Mutating an antibody Fv against a Pasteurella Gp49 family protein

The target is a Gp49 family protein from Pasteurella, or possibly one domain of it.

Target sequence: MKNYLTKEYLESLVVKTEYHRLTQSLTVCVLTLKNGFEVLGQSAVADPNNYNQEIGENIAYEDAFGKIWQLEGYFLKTKISKNQ

Starting antibody Fv: VH: EVQLQESGPSLVKPSQTLSLTCSVTGDSVTSGSWSWIRKFPGNKLEYMGYIIPAGNVFYHPSLKSRISITRDTSKNQYYLQLNSVTTEDTATYYCASTSKAVWGAGTTVTVSS VL: DIVLTQSPATLSVTPGDSVSLSCRASQSVGIEFHWYQQKSHESPRLLIKYISESVSGIPSRFSGSGSGTDFTLSINSVETEDFGMYFCQQSWKNPRTFGGGTKLEIK

Predicted starting complex, target first:
């Protein structure tokens, strides 16, 4: 068991990526992980006229991916603590 | 054993589209992250972009308007398409899995009229 | 973009010397930092991954160290097959980037 996480490992956990424009201002990203867990990320603009689909999707993806870091970090910490 | 092999033209005219194929053997094109990297004259390397198992693609911003990386699972291949090439795109192009430490031999593409 | 600055640009040594190659990142890259070797007419070869992890098939005379923004590749007792180009690479932020390279050449 490695005692650290890598970006490549976390990218390998993602099996599905979905994007949804929920309002004129809001883009949501849903990442489905190998174990079936779903992680949500979002991006929004204050003025709908500044909406850009590609930028919004990228920000929402990074928001969701950042949560995977936290989830996997907690899991790794738990695994290490049980081995003590 | 994972092996990668680039194929495509060695000469492309300015303003045309450069299209390269990477054939993957020994692993599935959907089971890893697969990259395109190029080396310019003068030994400068550029990470052009990569595709991850979920199918998301990440591109170098300077190429974003004219690059496409796609894959075909039935042929176990992934592709580079670079539109509107100029002589500055003359380089050796590599397909690679950096995580598996596997690179193709590289293919030299010259952009010239 | 995260800029990786390698120094020196060229390093001239005699086989048997021990050397260190430096790479400095414009911002922290965590552990997502790697070293490659490229000899003439060959594809790049991964030498060290994640700052200091060994790679199967790479001689033990190669080692990596550093943290944050400052990284070092060490070659203990350079051999004749070690001459060529060395590149650092970060995979923390997109775009992934390479350093400008250090040429290791015979004195």
């Amino acid at each position: 068991m490695k005692n650290y996480l890598t970006k490549e490992y976390l990218e390998s956990l993602v099996v599905k990526t979905e994007y949804h424009r929920l309002t004129q201002s809001l883009t949501v990203c849903v990442l489905t992980l190998k174990n079936g867990f779903e992680v949500l990320g979002q991006s929004a603009v204050a003025d709908p006229n500044n909406y850009n689909q590609e930028i919004g999707e990228n920000i929402a993806y990074e928001d969701a991916f950042g949560k995977i870091w936290q989830l996997e970090g907690y899991f790794l910490k738990t695994k290490i603590s049980k081995n003590q | 054993e994972v092996q990668l092999q680039e194929s495509g033209p060695s000469l492309v005219k300015p303003s045309q589209t450069l299209s390269l194929t990477c054939s993957v053997t020994g692993d599935s094109v959907t089971s890893g992250s697969w990259s395109w990297i190029r080396k310019f004259p003068g030994n400068k390397l550029e990470y052009m972009g990569y595709i991850i198992p979920a199918g998301n693609v990440f591109y170098h911003p300077s190429l974003k308007s004219r690059i496409s990386i796609t894959r075909d699972t039935s042929k176990n291949q992934y592709y580079l398409q670079l539109n509107s090439v100029t002589t500055e795109d003359t380089a050796t192009y590599y397909c690679a899995s950096t995580s598996k430490a596997v690179w193709g031999a590289g293919t030299t593409v010259t952009v010239s009229s | 973009d995260i800029v990786l600055t390698q120094s020196p640009a060229t390093l001239s040594v005699t086989p048997g010397d021990s050397v260190s190659l430096s790479c400095r990142a414009s911002q922290s890259v965590g552990i997502e930092f790697h070293w490659y070797q490229q000899k003439s007419h060959e594809s790049p070869r991964l030498l060290i991954k994640y700052i200091s992890e060994s790679v199967s098939g790479i001689p033990s005379r190669f080692s990596g160290s550093g943290s944050g923004t400052d990284f070092t590749l060490s070659i203990n007792s350079v051999e004749t097959e070690d001459f060529g180009m060395y590149f650092c690479q970060q995979s923390w932020k997109n775009p992934r980037t390479f350093g400008g390279g250090t040429k290791l050449e015979i004195k």

The site centres on a charged helix bearing target Lys7, Glu8 and Glu11. Around it lie a loop with Tyr4 and Thr6, the stretch from Val14 to Thr17, and the helical residues Glu54, Tyr61 and Trp69. Numbering is sequential along each chain and follows no antibody scheme.

All structures and binding changes here are computed, and none has been checked by measurement. Each mutant is compared with its parent, the best design so far. Mutations come in pairs, so an outcome belongs to both.

1. In the heavy-chain S33N + light-chain E32T mutant, predicted recognition of the target is far poorer than in the parent. Light-chain Glu32, in CDR-L1, lies against target Lys7 and hydrogen-bonds to its backbone, while heavy-chain Ser33 only grazes target Glu11. Threonine may be unable to keep that bond, but the mutant has no reliable modelled complex to inspect.

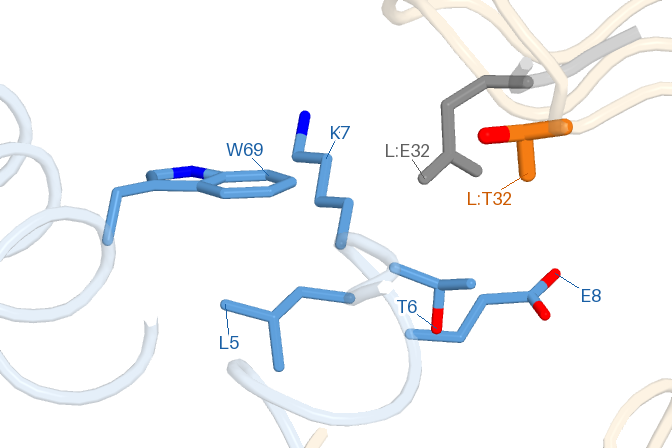
Light-chain E32T near target Lys7, Glu8 and Trp69, with the old side chain gray, the new one orange and target residues blue. Only one of the repeated predictions is pictured each time, with dashes for its possible hydrogen bonds; the text goes by what most predictions agree on, which may be fewer bonds.

2. The interaction made by heavy-chain Y50E + light-chain R96Y is predicted to lose strength against the parent. Target Glu11 loses both a hydrogen bond from heavy-chain Tyr50 and a salt bridge from light-chain Arg96. The new glutamate finds no steady partner, the new tyrosine bonds to target Lys7, and the antibody shifts. The exchange probably leaves target Glu11 poorly satisfied.

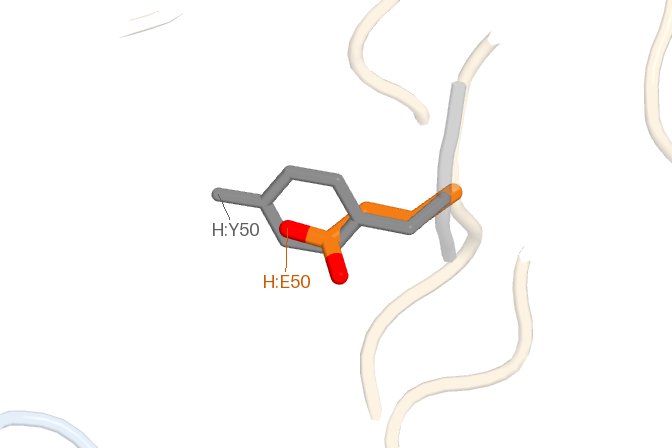
Heavy-chain Y50E, with the old binder laid onto the new pose.

3. With heavy-chain S99Y + light-chain Y50D, the modelled interaction benefits. In CDR-H3, tyrosine gives up serine's hydrogen bond to target Glu8 but rests against both Glu8 and Tyr9. In CDR-L2, aspartate trades contact with target Thr6 for a hydrogen bond to Tyr4, taking over from light-chain Glu53. Heavy-chain Ala54 and Asn56 also gain bonds to target Val14 and Tyr19, respectively. Broader packing and a charged acceptor for target Tyr4 may both help. This mutant becomes the parent.

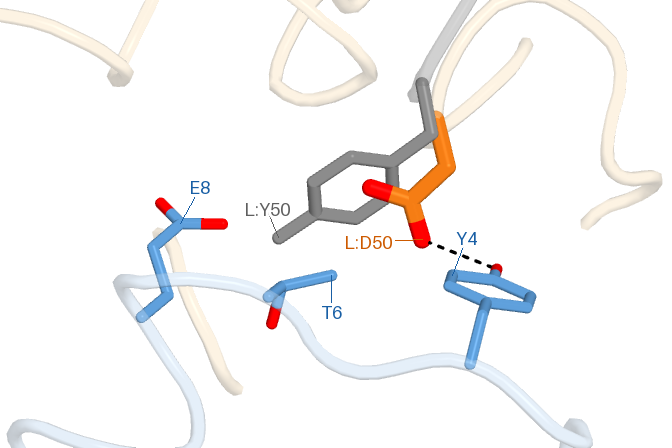
Light-chain Y50D with target Tyr4, Thr6 and Glu8.

4. Light-chain S91G + R96E is predicted to be a worse binder than the parent. In the parent's CDR-L3, Ser91 hydrogen-bonds to target Glu8, and Arg96 forms salt bridges with target Glu8 and Glu11. Both replacements engage target Lys7 instead, glycine through its backbone and glutamate through a salt bridge. Pairing with the lysine apparently does not make up for abandoning the acids.

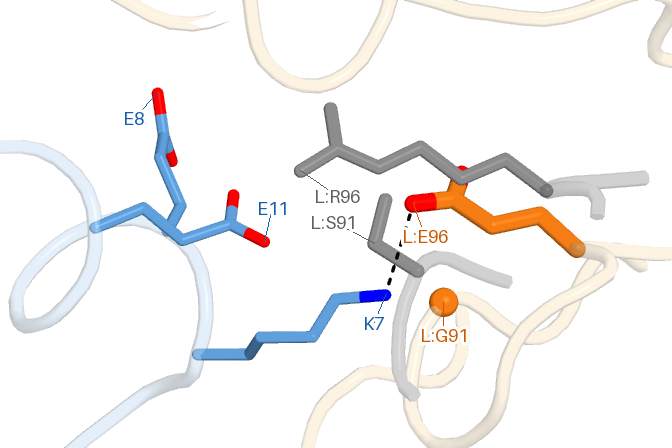
Light-chain S91G + R96E with target Lys7, Glu8 and Glu11.

5. In heavy-chain A54T + light-chain N94L, computed recognition is much poorer than in the parent. Heavy-chain Ala54, in CDR-H2, nestles against target Val14, Val15 and Lys16 and bonds backbone to backbone with Val14. Light-chain Asn94 hardly reaches target Lys7. A branched threonine might crowd that close approach, although the mutant cannot be placed with confidence.

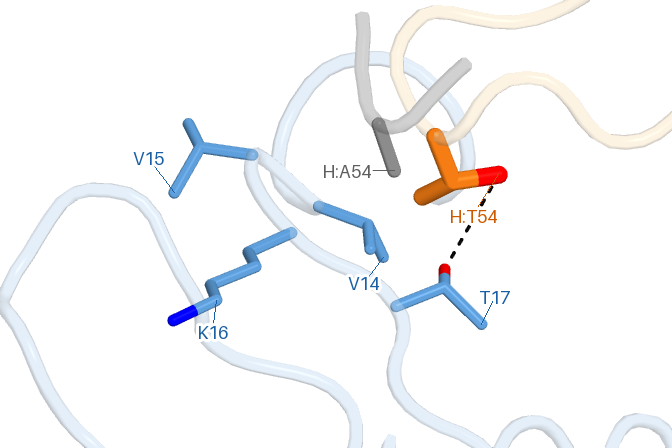
Heavy-chain A54T with target Val14 through Thr17.

6. The interaction made by heavy-chain Y50L + light-chain S91N is expected to weaken sharply. The mutations remove hydroxyls that bond to the target's acids, heavy-chain Tyr50 to Glu11 and light-chain Ser91 to Glu8. Leucine's side chain cannot make such a bond, and asparagine has a different reach. No trustworthy structure emerges to test this explanation.

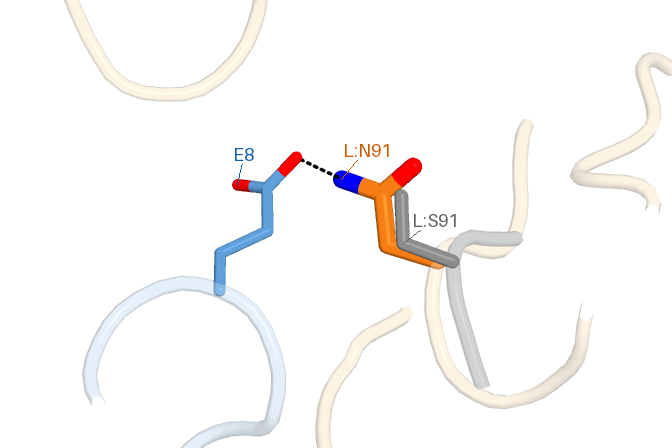
Light-chain S91N with target Glu8.

7. With heavy-chain A54S + light-chain D50Y, the predicted interaction suffers. Serine keeps alanine's contacts and adds a hydrogen bond to target Thr17, but heavy-chain Asn56 loses its hold on target Thr17, Tyr19 and Tyr61. The restored tyrosine touches target Tyr4 and Thr6, and the bond to Tyr4 reverts to light-chain Glu53. A new hydrogen bond can thus accompany a net loss.

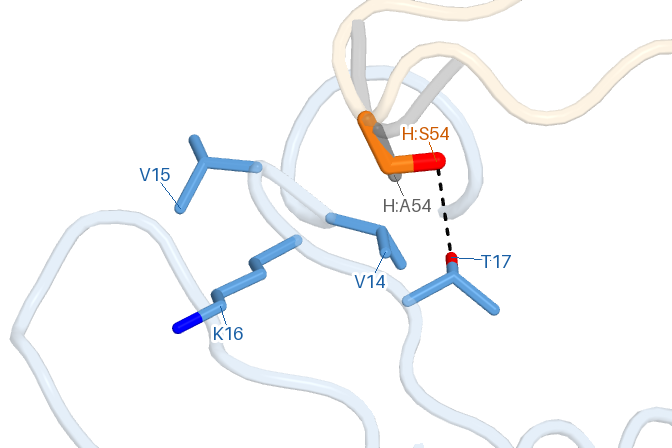
Heavy-chain A54S with target Val14 through Thr17.

8. Heavy-chain Y99D + light-chain S91L is modelled as a worse binder than the parent. Aspartate gives up contact with target Tyr9 and brings negative charge beside Glu8, while leucine loses serine's bond to that glutamate. Target Glu8 gains other hydrogen bonds, including one from heavy-chain Thr98, but these seem insufficient to offset the losses and likely repulsion.

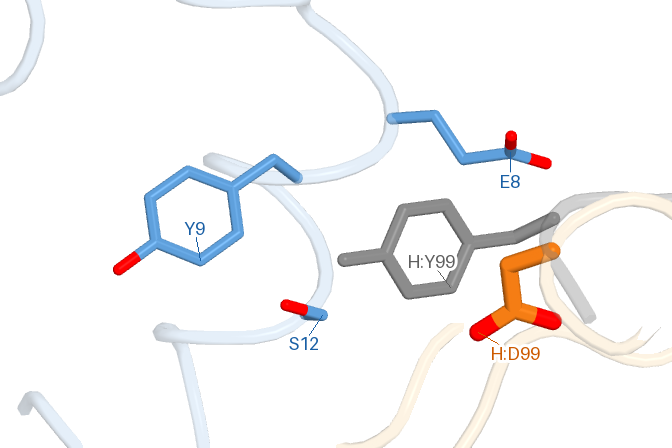
Heavy-chain Y99D with target Glu8, Tyr9 and Ser12.

9. In heavy-chain I52Q + Y99L, predicted recognition falls far below the parent's. Leucine still covers target Glu8 and Tyr9, but glutamine only skims target Glu11, where the CDR-H2 isoleucine packs. Heavy-chain Asn56 and Phe58 also lose contact with target Tyr61. This suggests a disturbed CDR-H2, without clearing the leucine of blame.

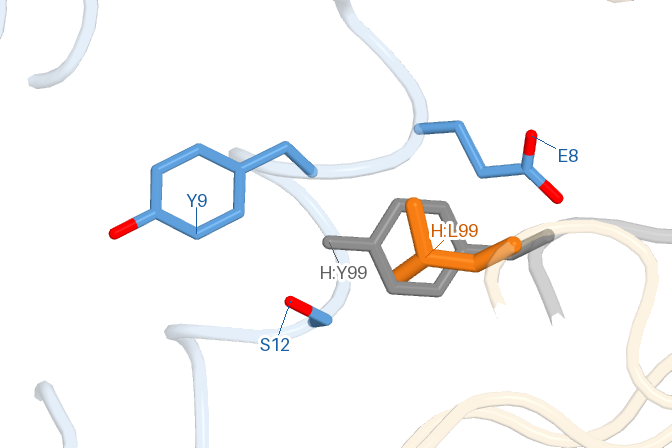
Heavy-chain Y99L with target Glu8, Tyr9 and Ser12.

10. The computed interaction of heavy-chain F58L + light-chain D50V loses strength against the parent. Leucine fails to keep the phenylalanine ring's contact with target Tyr61. Valine still touches target Tyr4 but cannot hydrogen-bond to it, leaving that role to light-chain Glu53. Light-chain Ser91 also lets go of target Glu8, so both aromatic packing and polar pairing may be involved.

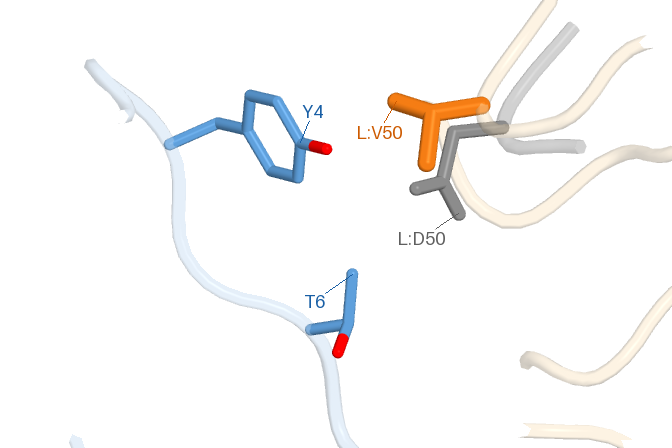
Light-chain D50V with target Tyr4 and Thr6.

11. With heavy-chain I52N + light-chain E53R, the predicted interaction suffers greatly, and no dependable pose is found. Asparagine puts a polar group where isoleucine leans on target Glu11, and arginine reverses a CDR-L2 charge at the edge of target Tyr4. Lost packing is plausible, but the contacts cannot settle the cause.

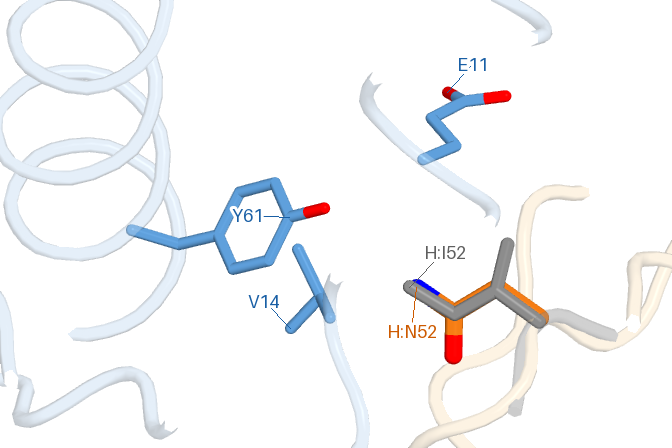
Heavy-chain I52N laid onto the parent's pose, with target Glu11, Val14 and Tyr61.

12. Light-chain H34Q + S91G is expected to bind worse than the parent. The histidine makes only marginal contact with target Glu8, and glutamine finds no lasting partner. Glycine removes serine's hydrogen bond to that glutamate, which also loses its salt bridge with light-chain Arg96. Heavy-chain Tyr99 slips off target Tyr9. The small hydroxyl may help organize this cluster.

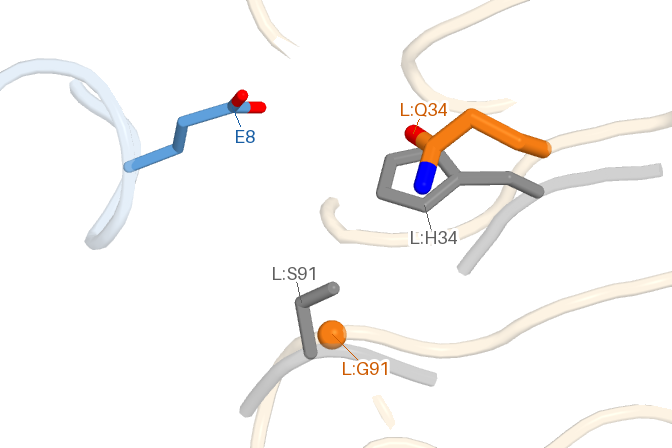
Light-chain H34Q + S91G with target Glu8.

13. In heavy-chain I52L + light-chain E32M, modelled recognition is far poorer than in the parent. Leucine moves a side-chain branch beside target Glu11. Methionine removes a like charge near target Glu8, but that same carboxylate bonds to the backbone of target Lys7. The bond may matter more than the repulsion, though the mutant's placement is too uncertain to tell.

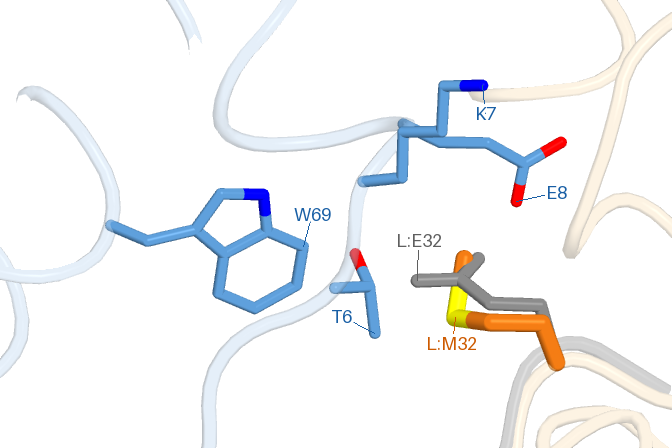
Light-chain E32M laid onto the parent's pose, with target Thr6, Lys7, Glu8 and Trp69.

14. The interaction made by heavy-chain I52L + A54S is predicted to lose much of the parent's strength. Both residues keep their local contacts, and serine adds a bond to target Thr17. As in mutant 7, which shares A54S, heavy-chain Asn56 loses target Tyr19 and Tyr61. These modest changes do not fully explain so large a drop.

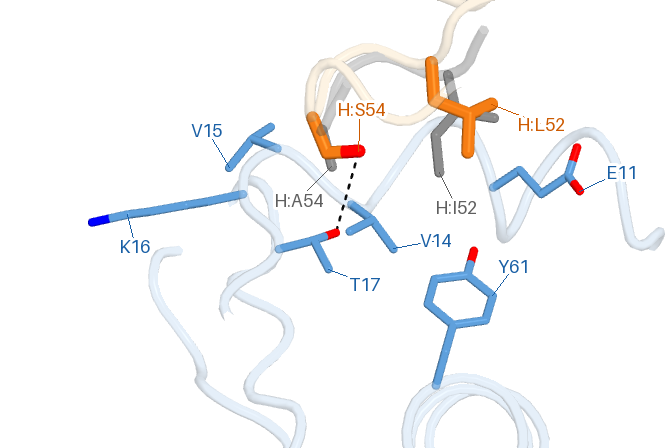
Heavy-chain I52L + A54S with target Glu11, Val14 through Thr17, and Tyr61.

15. With heavy-chain A54W + light-chain E32R, the computed interaction suffers severely. Tryptophan is probably too bulky for alanine's place against target Val14 through Lys16. Arginine replaces an acceptor for the backbone of target Lys7 and could repel that lysine. Without a credible complex, both explanations remain inferences.

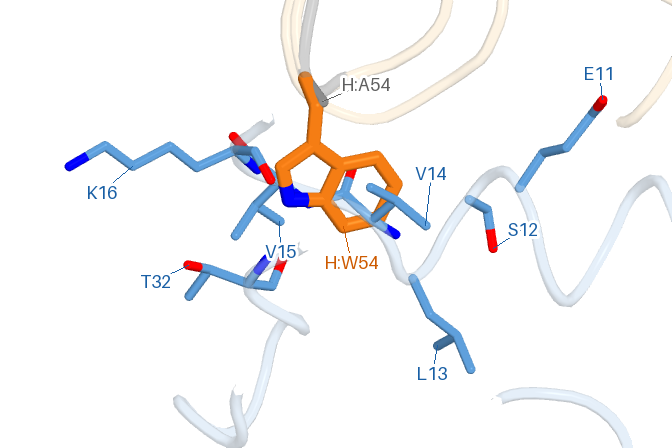
Heavy-chain A54W laid onto the parent's pose, with target Glu11 through Lys16 and Thr32.

16. Light-chain E32D + H34N is predicted to be a better binder than the parent. The shorter aspartate stays against target Thr6 and Lys7 and now bonds to the backbones of both Lys7 and Glu8, despite the nearby like charge. Asparagine makes no steady target contact. Heavy-chain Ile52 gains packing with target Val14, and heavy-chain Thr98 bonds to target Glu8, suggesting a closer fit. Both mutations are kept.

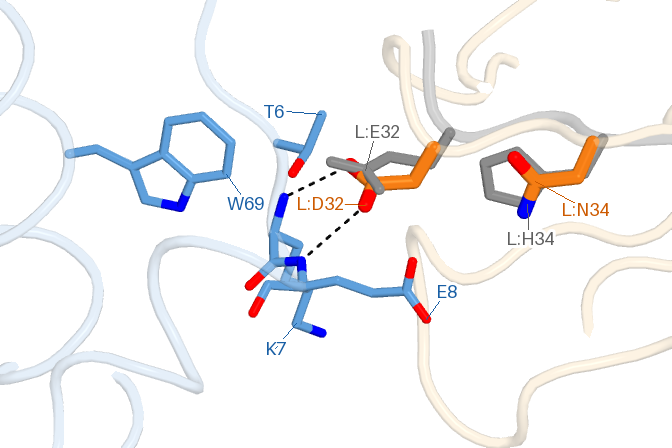
Light-chain E32D + H34N with target Thr6, Lys7, Glu8 and Trp69.

The best design overall is mutant 16, carrying heavy-chain S99Y and light-chain E32D + H34N + Y50D. It is predicted to bind far better than the start, and its interface is modelled with confidence.

Final sequence: VH: EVQLQESGPSLVKPSQTLSLTCSVTGDSVTSGSWSWIRKFPGNKLEYMGYIIPAGNVFYHPSLKSRISITRDTSKNQYYLQLNSVTTEDTATYYCASTYKAVWGAGTTVTVSS VL: DIVLTQSPATLSVTPGDSVSLSCRASQSVGIDFNWYQQKSHESPRLLIKDISESVSGIPSRFSGSGSGTDFTLSINSVETEDFGMYFCQQSWKNPRTFGGGTKLEIK

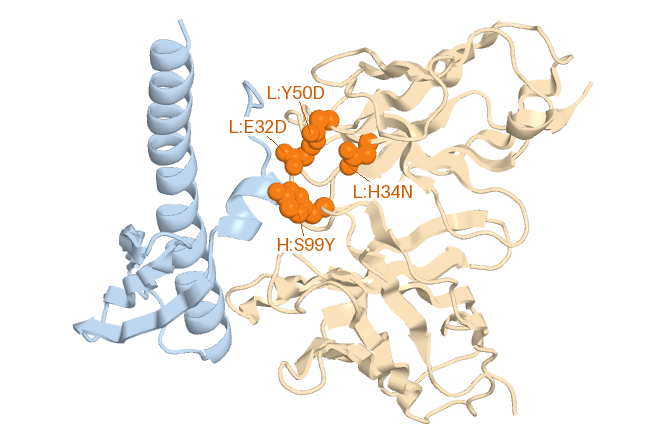
The final complex, with the target pale blue, the binder pale orange and side chains that differ from the start as orange spheres.

The predictions favor surrounding target Glu8 and Glu11 with hydroxyls and positive charge, supplied by heavy-chain Tyr50 and Thr98 and light-chain Lys49, Ser91 and Arg96. Short acids suit the start of that helix and the preceding loop: light-chain Asp32 meets the target backbone, and light-chain Asp50 pairs with target Lys2 and Tyr4. Aromatic rings provide packing, with heavy-chain Tyr99 on target Tyr9, heavy-chain Phe58 on target Tyr61, and light-chain Trp92 on target Trp69. In CDR-H2, the models prefer branched Ile52 and small Ala54, with Asn56 bonding to target Thr17.

Although no mutation is tested alone, the predictions argue against enlarging heavy-chain Ala54, reshaping heavy-chain Ile52 even to leucine, and removing the acids at light-chain positions 32 and 50. They also disfavor replacing the polar partners of target Glu8 and Glu11 with acidic or nonpolar side chains.